A threonine near the end of a target helix offered the binder both a hydroxyl for hydrogen bonding and a methyl group for packing. It belonged to nucleoid-associated protein EII25_05535 from Erysipelotrichaceae.

The target sequence was: MDLSKLMKQAQQMQRDLAKQEEALKAQVYEGSASNNQVVVTVSGEQKVLSLEIAEELINKEDKDILQDLVMIAINDALTKASDDRAEKMDALTAGIKVPGMF

The 63-residue minibinder began as: SDSDEEEREYLQYRARMIRQILRELREVLRTAELSPEQREILEKNIEIWRESLARAERKLARI

A model of the two together, with the target as the first chain:
């Protein structure tokens, strides 16, 4: 194995990973519950950016349901962020060619 | 289904490829004369490939 070529490839992958991680931090992901009656956005840094609640959910009798729906919407957004990160990282490593294997 | 079989075969191939890459990187760490900087670069690469392998294996367990 040519060490110089290996080191260049390794450094390039580290640069590509760092660039992808920065781009993912800036991404916004939307989660929702109950047909968009609750909508949450989060960033790739796992920060909640916005929360929207449909007015018909705002009443004393539905407090517990509203709390459930907010948690569902937040977790939906966080799951989408986690899935996108995994997909982007897999795509980054899927492009590596191994001589003679294709 | 045929789609699940195709995904399984791809993930199995990908896992084999990643394991081979890890073997090669570890062999270089054991045998090559490396500066501290070069060693750190390769160790971080191993970590990246380990994470990719773990994701492939988790996907295989779900299908």
């Amino acid at each position: 194995m040519d060490l110089s070529k290996l080191m260049k490839q390794a450094q390039q992958m580290q640069r590509d990973l760092a660039k992808q991680e920065e781009a993912l931090k800036a991404q916004v992901y939307e989660g929702s519950a109950s047909n968009n009656q609750v909508v949450v956005t989060v960033s790739g840094e796992q920060k909640v950016l916005s929360l929207e609640i449909a007015e018909e959910l705002i009443n004393k009798e539905d407090k517990d349901i509203l709390q459930d729906l907010v948690m569902i919407a937040i977790n939906d957004a966080l799951t989408k962020a986690s899935d996108d990160r995994a997909e982007k990282m897999d795509a980054l490593t899927a492009g590596i060619k191994v001589p003679g294997m294709f | 289904s045929d789609s699940d079989e195709e995904e399984r075969e791809y993930l199995q191939y990908r896992a084999r490829m990643i394991r081979q890459i890890l073997r090669e990187l570890r062999e270089v760490l054991r045998t090559a004369e490396l500066s501290p900087e070069q060693r750190e670069i390769l160790e971080k690469n191993i970590e990246i490939w380990r994470e990719s392998l773990a994701r492939a294996e988790r996907k295989l367990a779900r299908i």

All structures, gains, losses and ties here were computational estimates, not measurements.

Target Thr93 formed hydrogen bonds with Arg14 on the binder's first helix and Ser52 on its second. Binder Arg55 and Lys59 paired with target Asp90, while binder Ile41 lay against target Met7, Ala10 and Gln11. Each step changed the baseline, meaning the best binder so far.

Ile21→Val/Val28→Ala was predicted to bind more tightly than the start and became the baseline. Both changes shortened first-helix side chains. Ile21 had lacked a steady partner, whereas valine met target Ile96 and Phe102. Ala28 largely withdrew from target Leu6, but binder Ala32 reached target Leu3. Less bulk may have let the chains settle together differently.

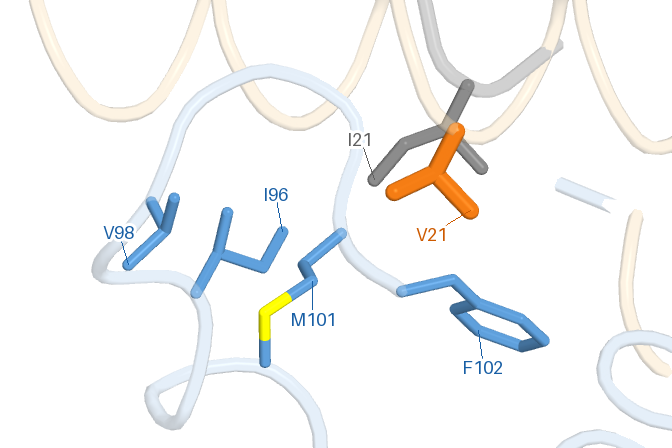
Ile21→Val near target Ile96 and Phe102, with the old side chain gray, the new orange and target residues blue. These views use one predicted model apiece and draw its polar contacts as dashes; some don't hold up in repeat predictions, and the text doesn't count them.

For Ile41→Met/Leu42→Met, the computed call was worse, and the baseline stood. On the second helix, Met41 kept isoleucine's partners and Met42 added target Leu6 to Met7, while binder Lys44 lost target Gln14. Holding two flexible methionines still may have cost more than the added contact returned.

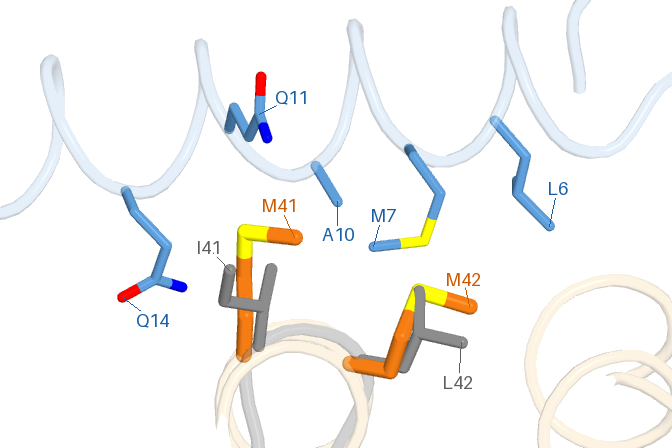
Ile41→Met/Leu42→Met beside target Leu6, Met7, Ala10 and Gln14.

Modelled binding after Glu24→Gln/Ile48→Lys was worse than the baseline's. Gln24, like glutamate, only grazed the target. Lys48 kept target Leu17 and formed a salt bridge with Glu21, but lost Met13 and approached the positive Arg85. Repulsion and lost hydrophobic packing possibly outweighed the bridge.

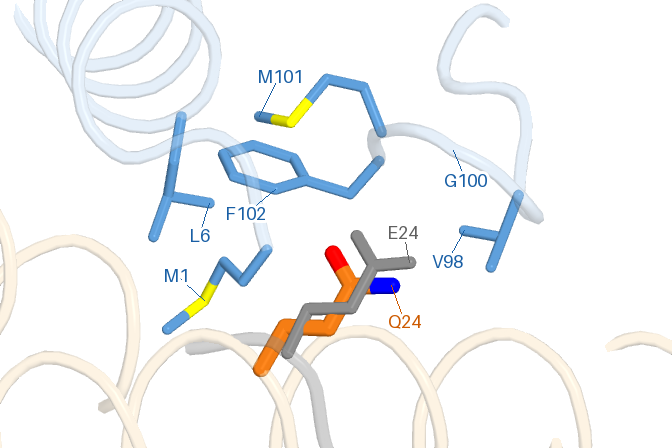
Glu24→Gln among target Met1, Leu6, Val98 and Phe102.

According to the prediction, Ile41→Tyr/Lys44→His made the binder far worse at holding the target. The old residues had rested along the target helix between Met7 and Gln14. Rings may have fitted poorly there, but the variant could not be placed reliably, leaving its contacts unknown.

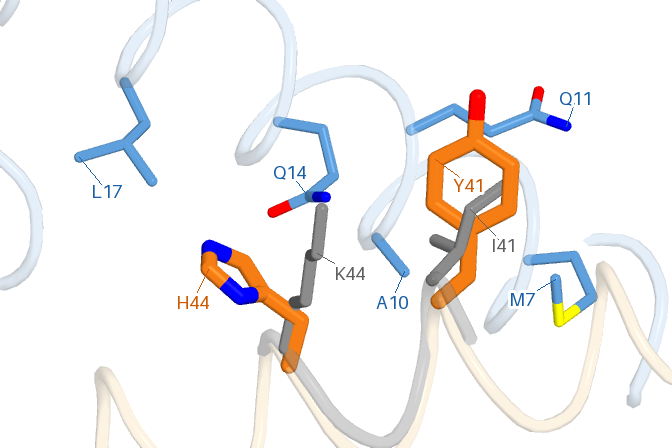
Ile41→Tyr/Lys44→His with target Met7, Ala10, Gln11 and Gln14.

Bearing Met17→Gln/Ala28→Ser/Lys44→Leu, the binder was expected to bind less strongly. Met17 had touched Ile96 and Pro99 in the target's hydrophobic tail, whereas polar glutamine only brushed Ile96, a plausible source of the loss. Ser28 remained marginal, and Leu44 still met target Gln14.

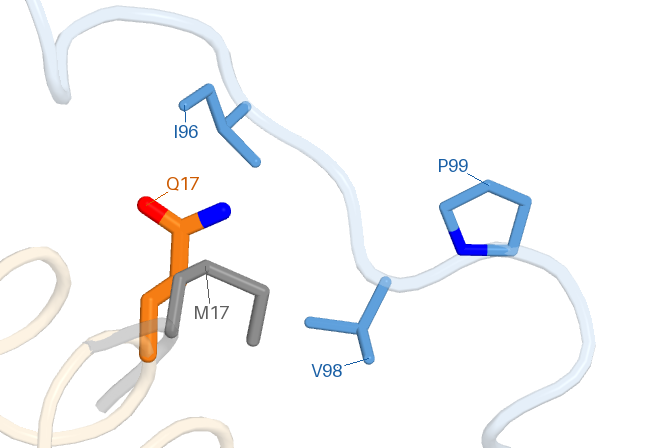
Met17→Gln near target Ile96, Val98 and Pro99.

Under Arg14→Phe/Met17→Lys, the modelled interface became weaker. Phenylalanine lay against target Thr93 and Ala94 but could not replace arginine's hydrogen bonds to the threonine's side chain and backbone. Lys17 also gave up methionine's tail contacts, so either change could have been responsible.

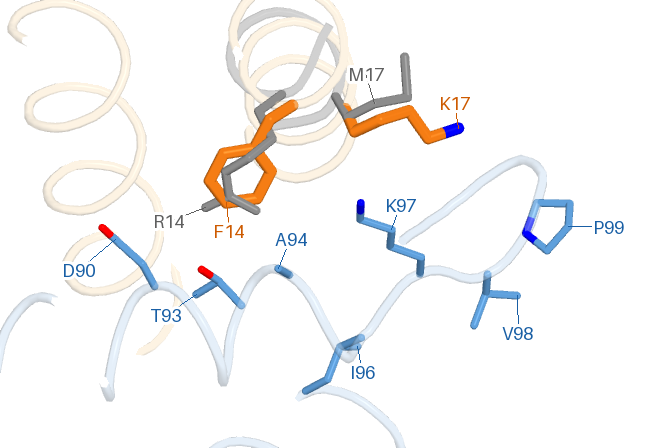
Arg14→Phe/Met17→Lys beside target Thr93, Ala94, Ile96 and Pro99.

Met17→Gln/Val21→Ile/Lys44→Arg was predicted to bind more loosely than the baseline. Position 17 traded target Ile96 and Pro99 for Phe102, and position 21 traded target Ile96 and Phe102 for Val98. Arg44 scarcely reached target Gln14, and binder Arg14 shifted a hydrogen bond from target Thr93 to the Ile96 backbone. Reduced packing around that isoleucine may have mattered.

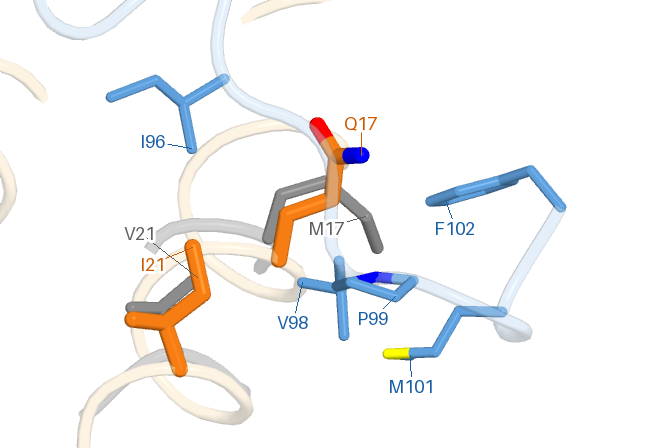
Met17→Gln/Val21→Ile with target Ile96, Val98 and Phe102.

For Met17→Val/Ile18→Trp, the computed call was about even, and the baseline stayed. Val17 only skimmed the tail, while Trp18 reached target Thr93 from a previously marginal position. Binder Ser52 gained a hydrogen bond to target Asp90 as Lys59 lost its salt bridge there. Gains and losses apparently cancelled.

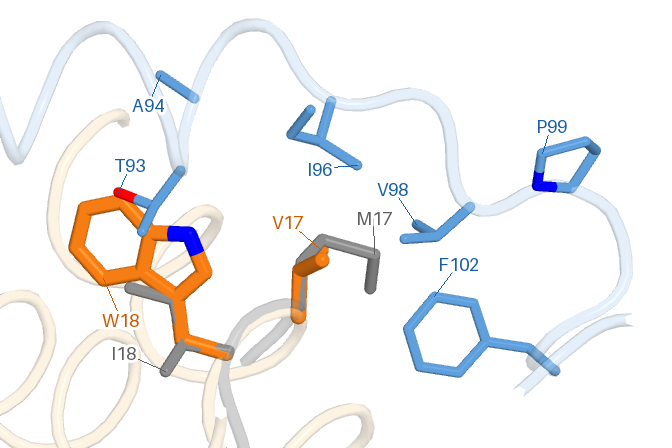
Met17→Val/Ile18→Trp near target Thr93, Ile96 and Val98.

Predicted binding after Met17→Gln/Ala32→Leu/Leu34→Pro fell below the baseline's. In the binder's loop, both new residues still touched target Leu3, but Gln17 had no lasting contact. Losing the tail was one possible cause, and proline's restriction of the loop backbone another.

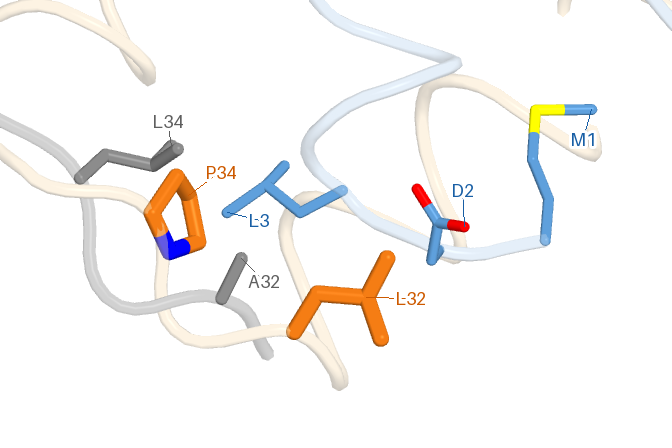
Ala32→Leu/Leu34→Pro beside target Met1, Asp2 and Leu3.

According to the prediction, Glu24→Lys/Arg55→Lys left the binder worse at holding the target. Lys24 gained packing against target Met1 and Phe102. Lys55 hydrogen-bonded to the backbone of target Ala86, but neither it nor binder Lys59 retained a salt bridge to target Asp90. Keeping the charge had not preserved the pairing made by arginine's longer, forked side chain.

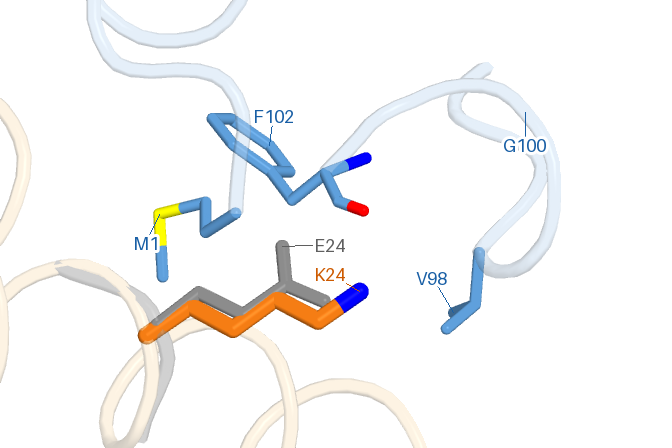
Glu24→Lys near target Met1 and Phe102.

Bearing Leu42→Phe/Trp49→Tyr, the binder was computed to bind more strongly, and both changes were carried forward. Leucine had touched only target Met7, whereas phenylalanine also covered Leu3, Leu6 and Ala10. The smaller Tyr49 kept target Met13, Thr93 and Ile96 but lost Phe102. A broad ring seemed to suit the hydrophobic face near position 42, although neither change was tested alone.

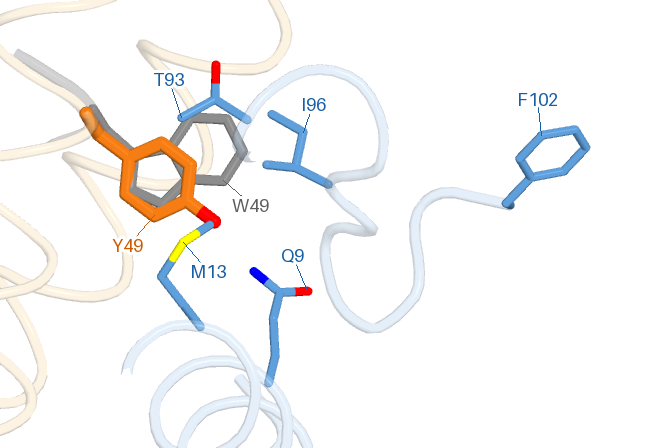
Trp49→Tyr among target Met13, Thr93, Ile96 and Phe102.

Under Ile41→Tyr/Asn45→Met, the predicted interface became far weaker. Tyr41 lost target Ala10, and Met45, while still touching that alanine, could not make asparagine's hydrogen bond to its backbone. Binder Met17 and Val21 both lost target Ile96. Extra bulk against so small a target residue may have disturbed the wider fit.

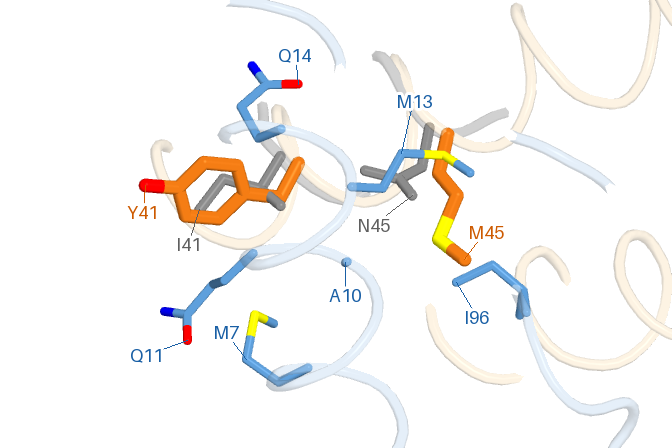
Ile41→Tyr/Asn45→Met with target Met7, Ala10, Met13 and Ile96.

Ile18→Leu/Glu24→Met was predicted to bind more tightly and became the new baseline. Leu18 stayed peripheral. Where glutamate had met only target Leu6, methionine also reached Met1 and Val98, spanning both ends of the target chain. Replacing a charge amid these nonpolar residues probably helped, even though binder Met17 lost target Ile96.

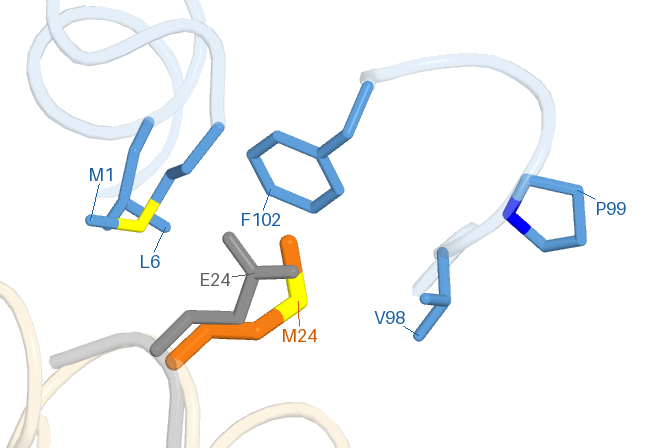
Glu24→Met among target Met1, Leu6 and Val98.

For Glu27→Ile/Ile41→Ser, the computed call was far worse. Ile27 gained target Met1, but small, polar Ser41 surrendered most of isoleucine's packing against target Ala10, Gln11 and Gln14. Binder Phe42 also lost target Leu3. The new contact seemingly could not compensate for thinner packing along the helix.

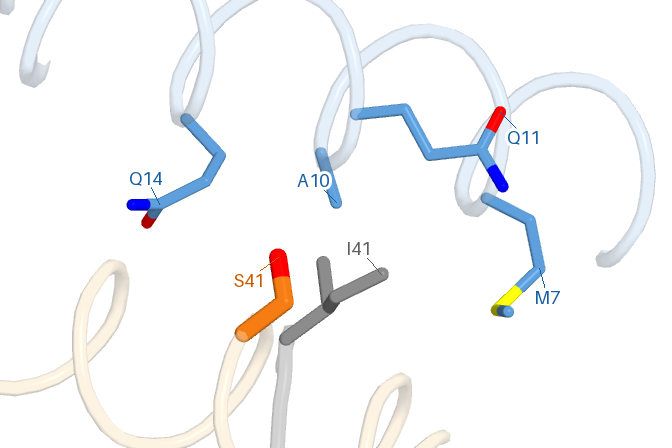
Ile41→Ser beside target Ala10, Gln11 and Gln14.

Modelled binding after Ile41→Asn/Asn45→Tyr/Ser52→Trp was far worse than the baseline's. This step removed a hydrophobic side chain and put large rings where compact residues had hydrogen-bonded to target Ala10, Asp90 and Thr93. No trustworthy arrangement emerged, so crowding remained only a guess.

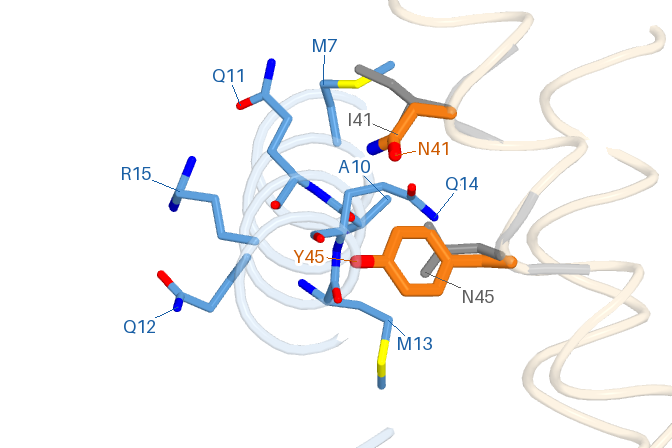
Ile41→Asn/Asn45→Tyr laid onto the earlier design's pose, near target Ala10, Met13 and Gln14.

According to the prediction, Glu6→Ala/Asn45→Val made the binder about as good at holding the target, and it was not kept. Binder position 6 had no steady contact either way. Val45 lost the backbone hydrogen bond but still nestled against target Ala10 and Met13. That bond appeared dispensable here, perhaps offset by new tail contacts from binder Leu18 and Val21.

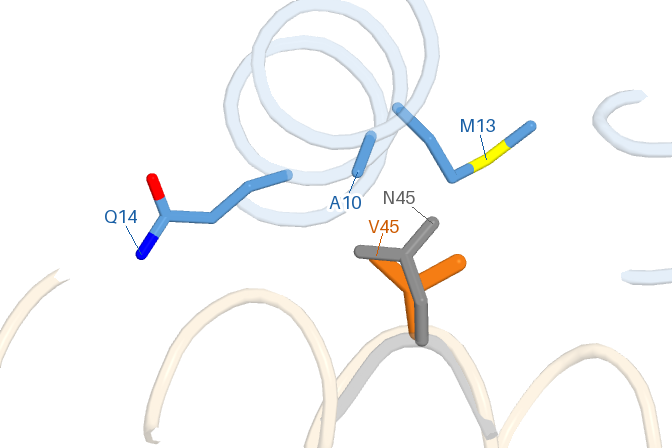
Asn45→Val near target Ala10, Met13 and Gln14.

Bearing Met17→Lys/Val21→Tyr/Ile48→Leu, the binder was expected to bind more strongly, and all three changes were kept. Lys17 added target Ile96 and Met101 to methionine's Val98 contact and hydrogen-bonded to the Ile96 backbone. Tyr21 kept target Ile96, reached Leu6 and Val98, and hydrogen-bonded to Gln9. Leu48 extended from target Leu17 to Met13, Met89 and Thr93. Lys17 had found no partner when tried with Phe14, so its role probably depended on its neighbors.

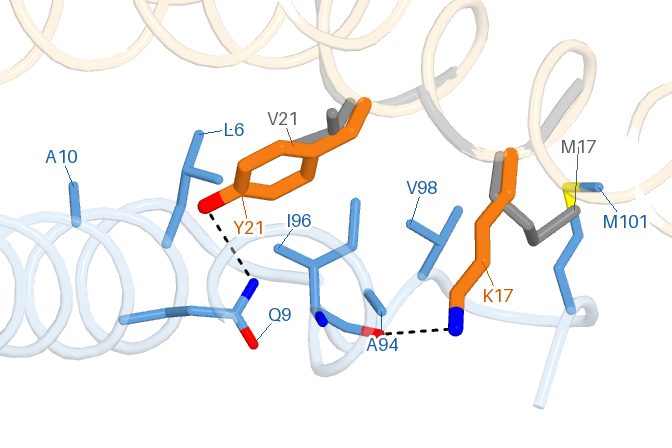
Met17→Lys/Val21→Tyr among target Leu6, Gln9, Ile96, Val98 and Met101.

That step gave the best design overall, predicted to bind far better than the start through a confidently modelled interface: SDSDEEEREYLQYRARKLRQYLRMLREALRTAELSPEQREIFEKNIELYRESLARAERKLARI

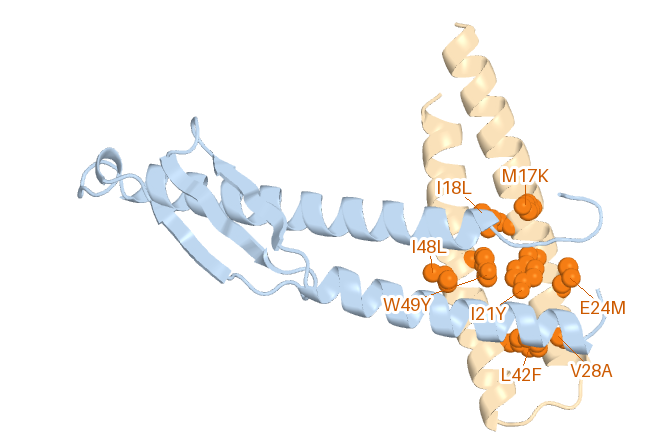
The whole final complex, with the target pale blue, the binder pale orange and side chains differing from the start as orange spheres.

The predictions favored a binder that covered the target's hydrophobic helix faces and tail, though changes always came in groups and individual credit remained uncertain. On the binder's second helix, that meant branched Ile41, aromatic Phe42 and Tyr49, nonpolar Leu48, and a compact asparagine or valine at 45. On its first, it meant nonpolar Met24, with Lys17 and Tyr21 combining packing and hydrogen bonding. Binder Arg14, Ser52 and Arg55 supplied the polar contacts to target Asp90 and Thr93.

The main thing to avoid was replacing binder Ile41, since every step that did so fared worse, usually by far. The predictions also disfavored combinations carrying glutamine at 17, lysine at 48 or a large residue at 45, and those giving up arginine at 14 or 55.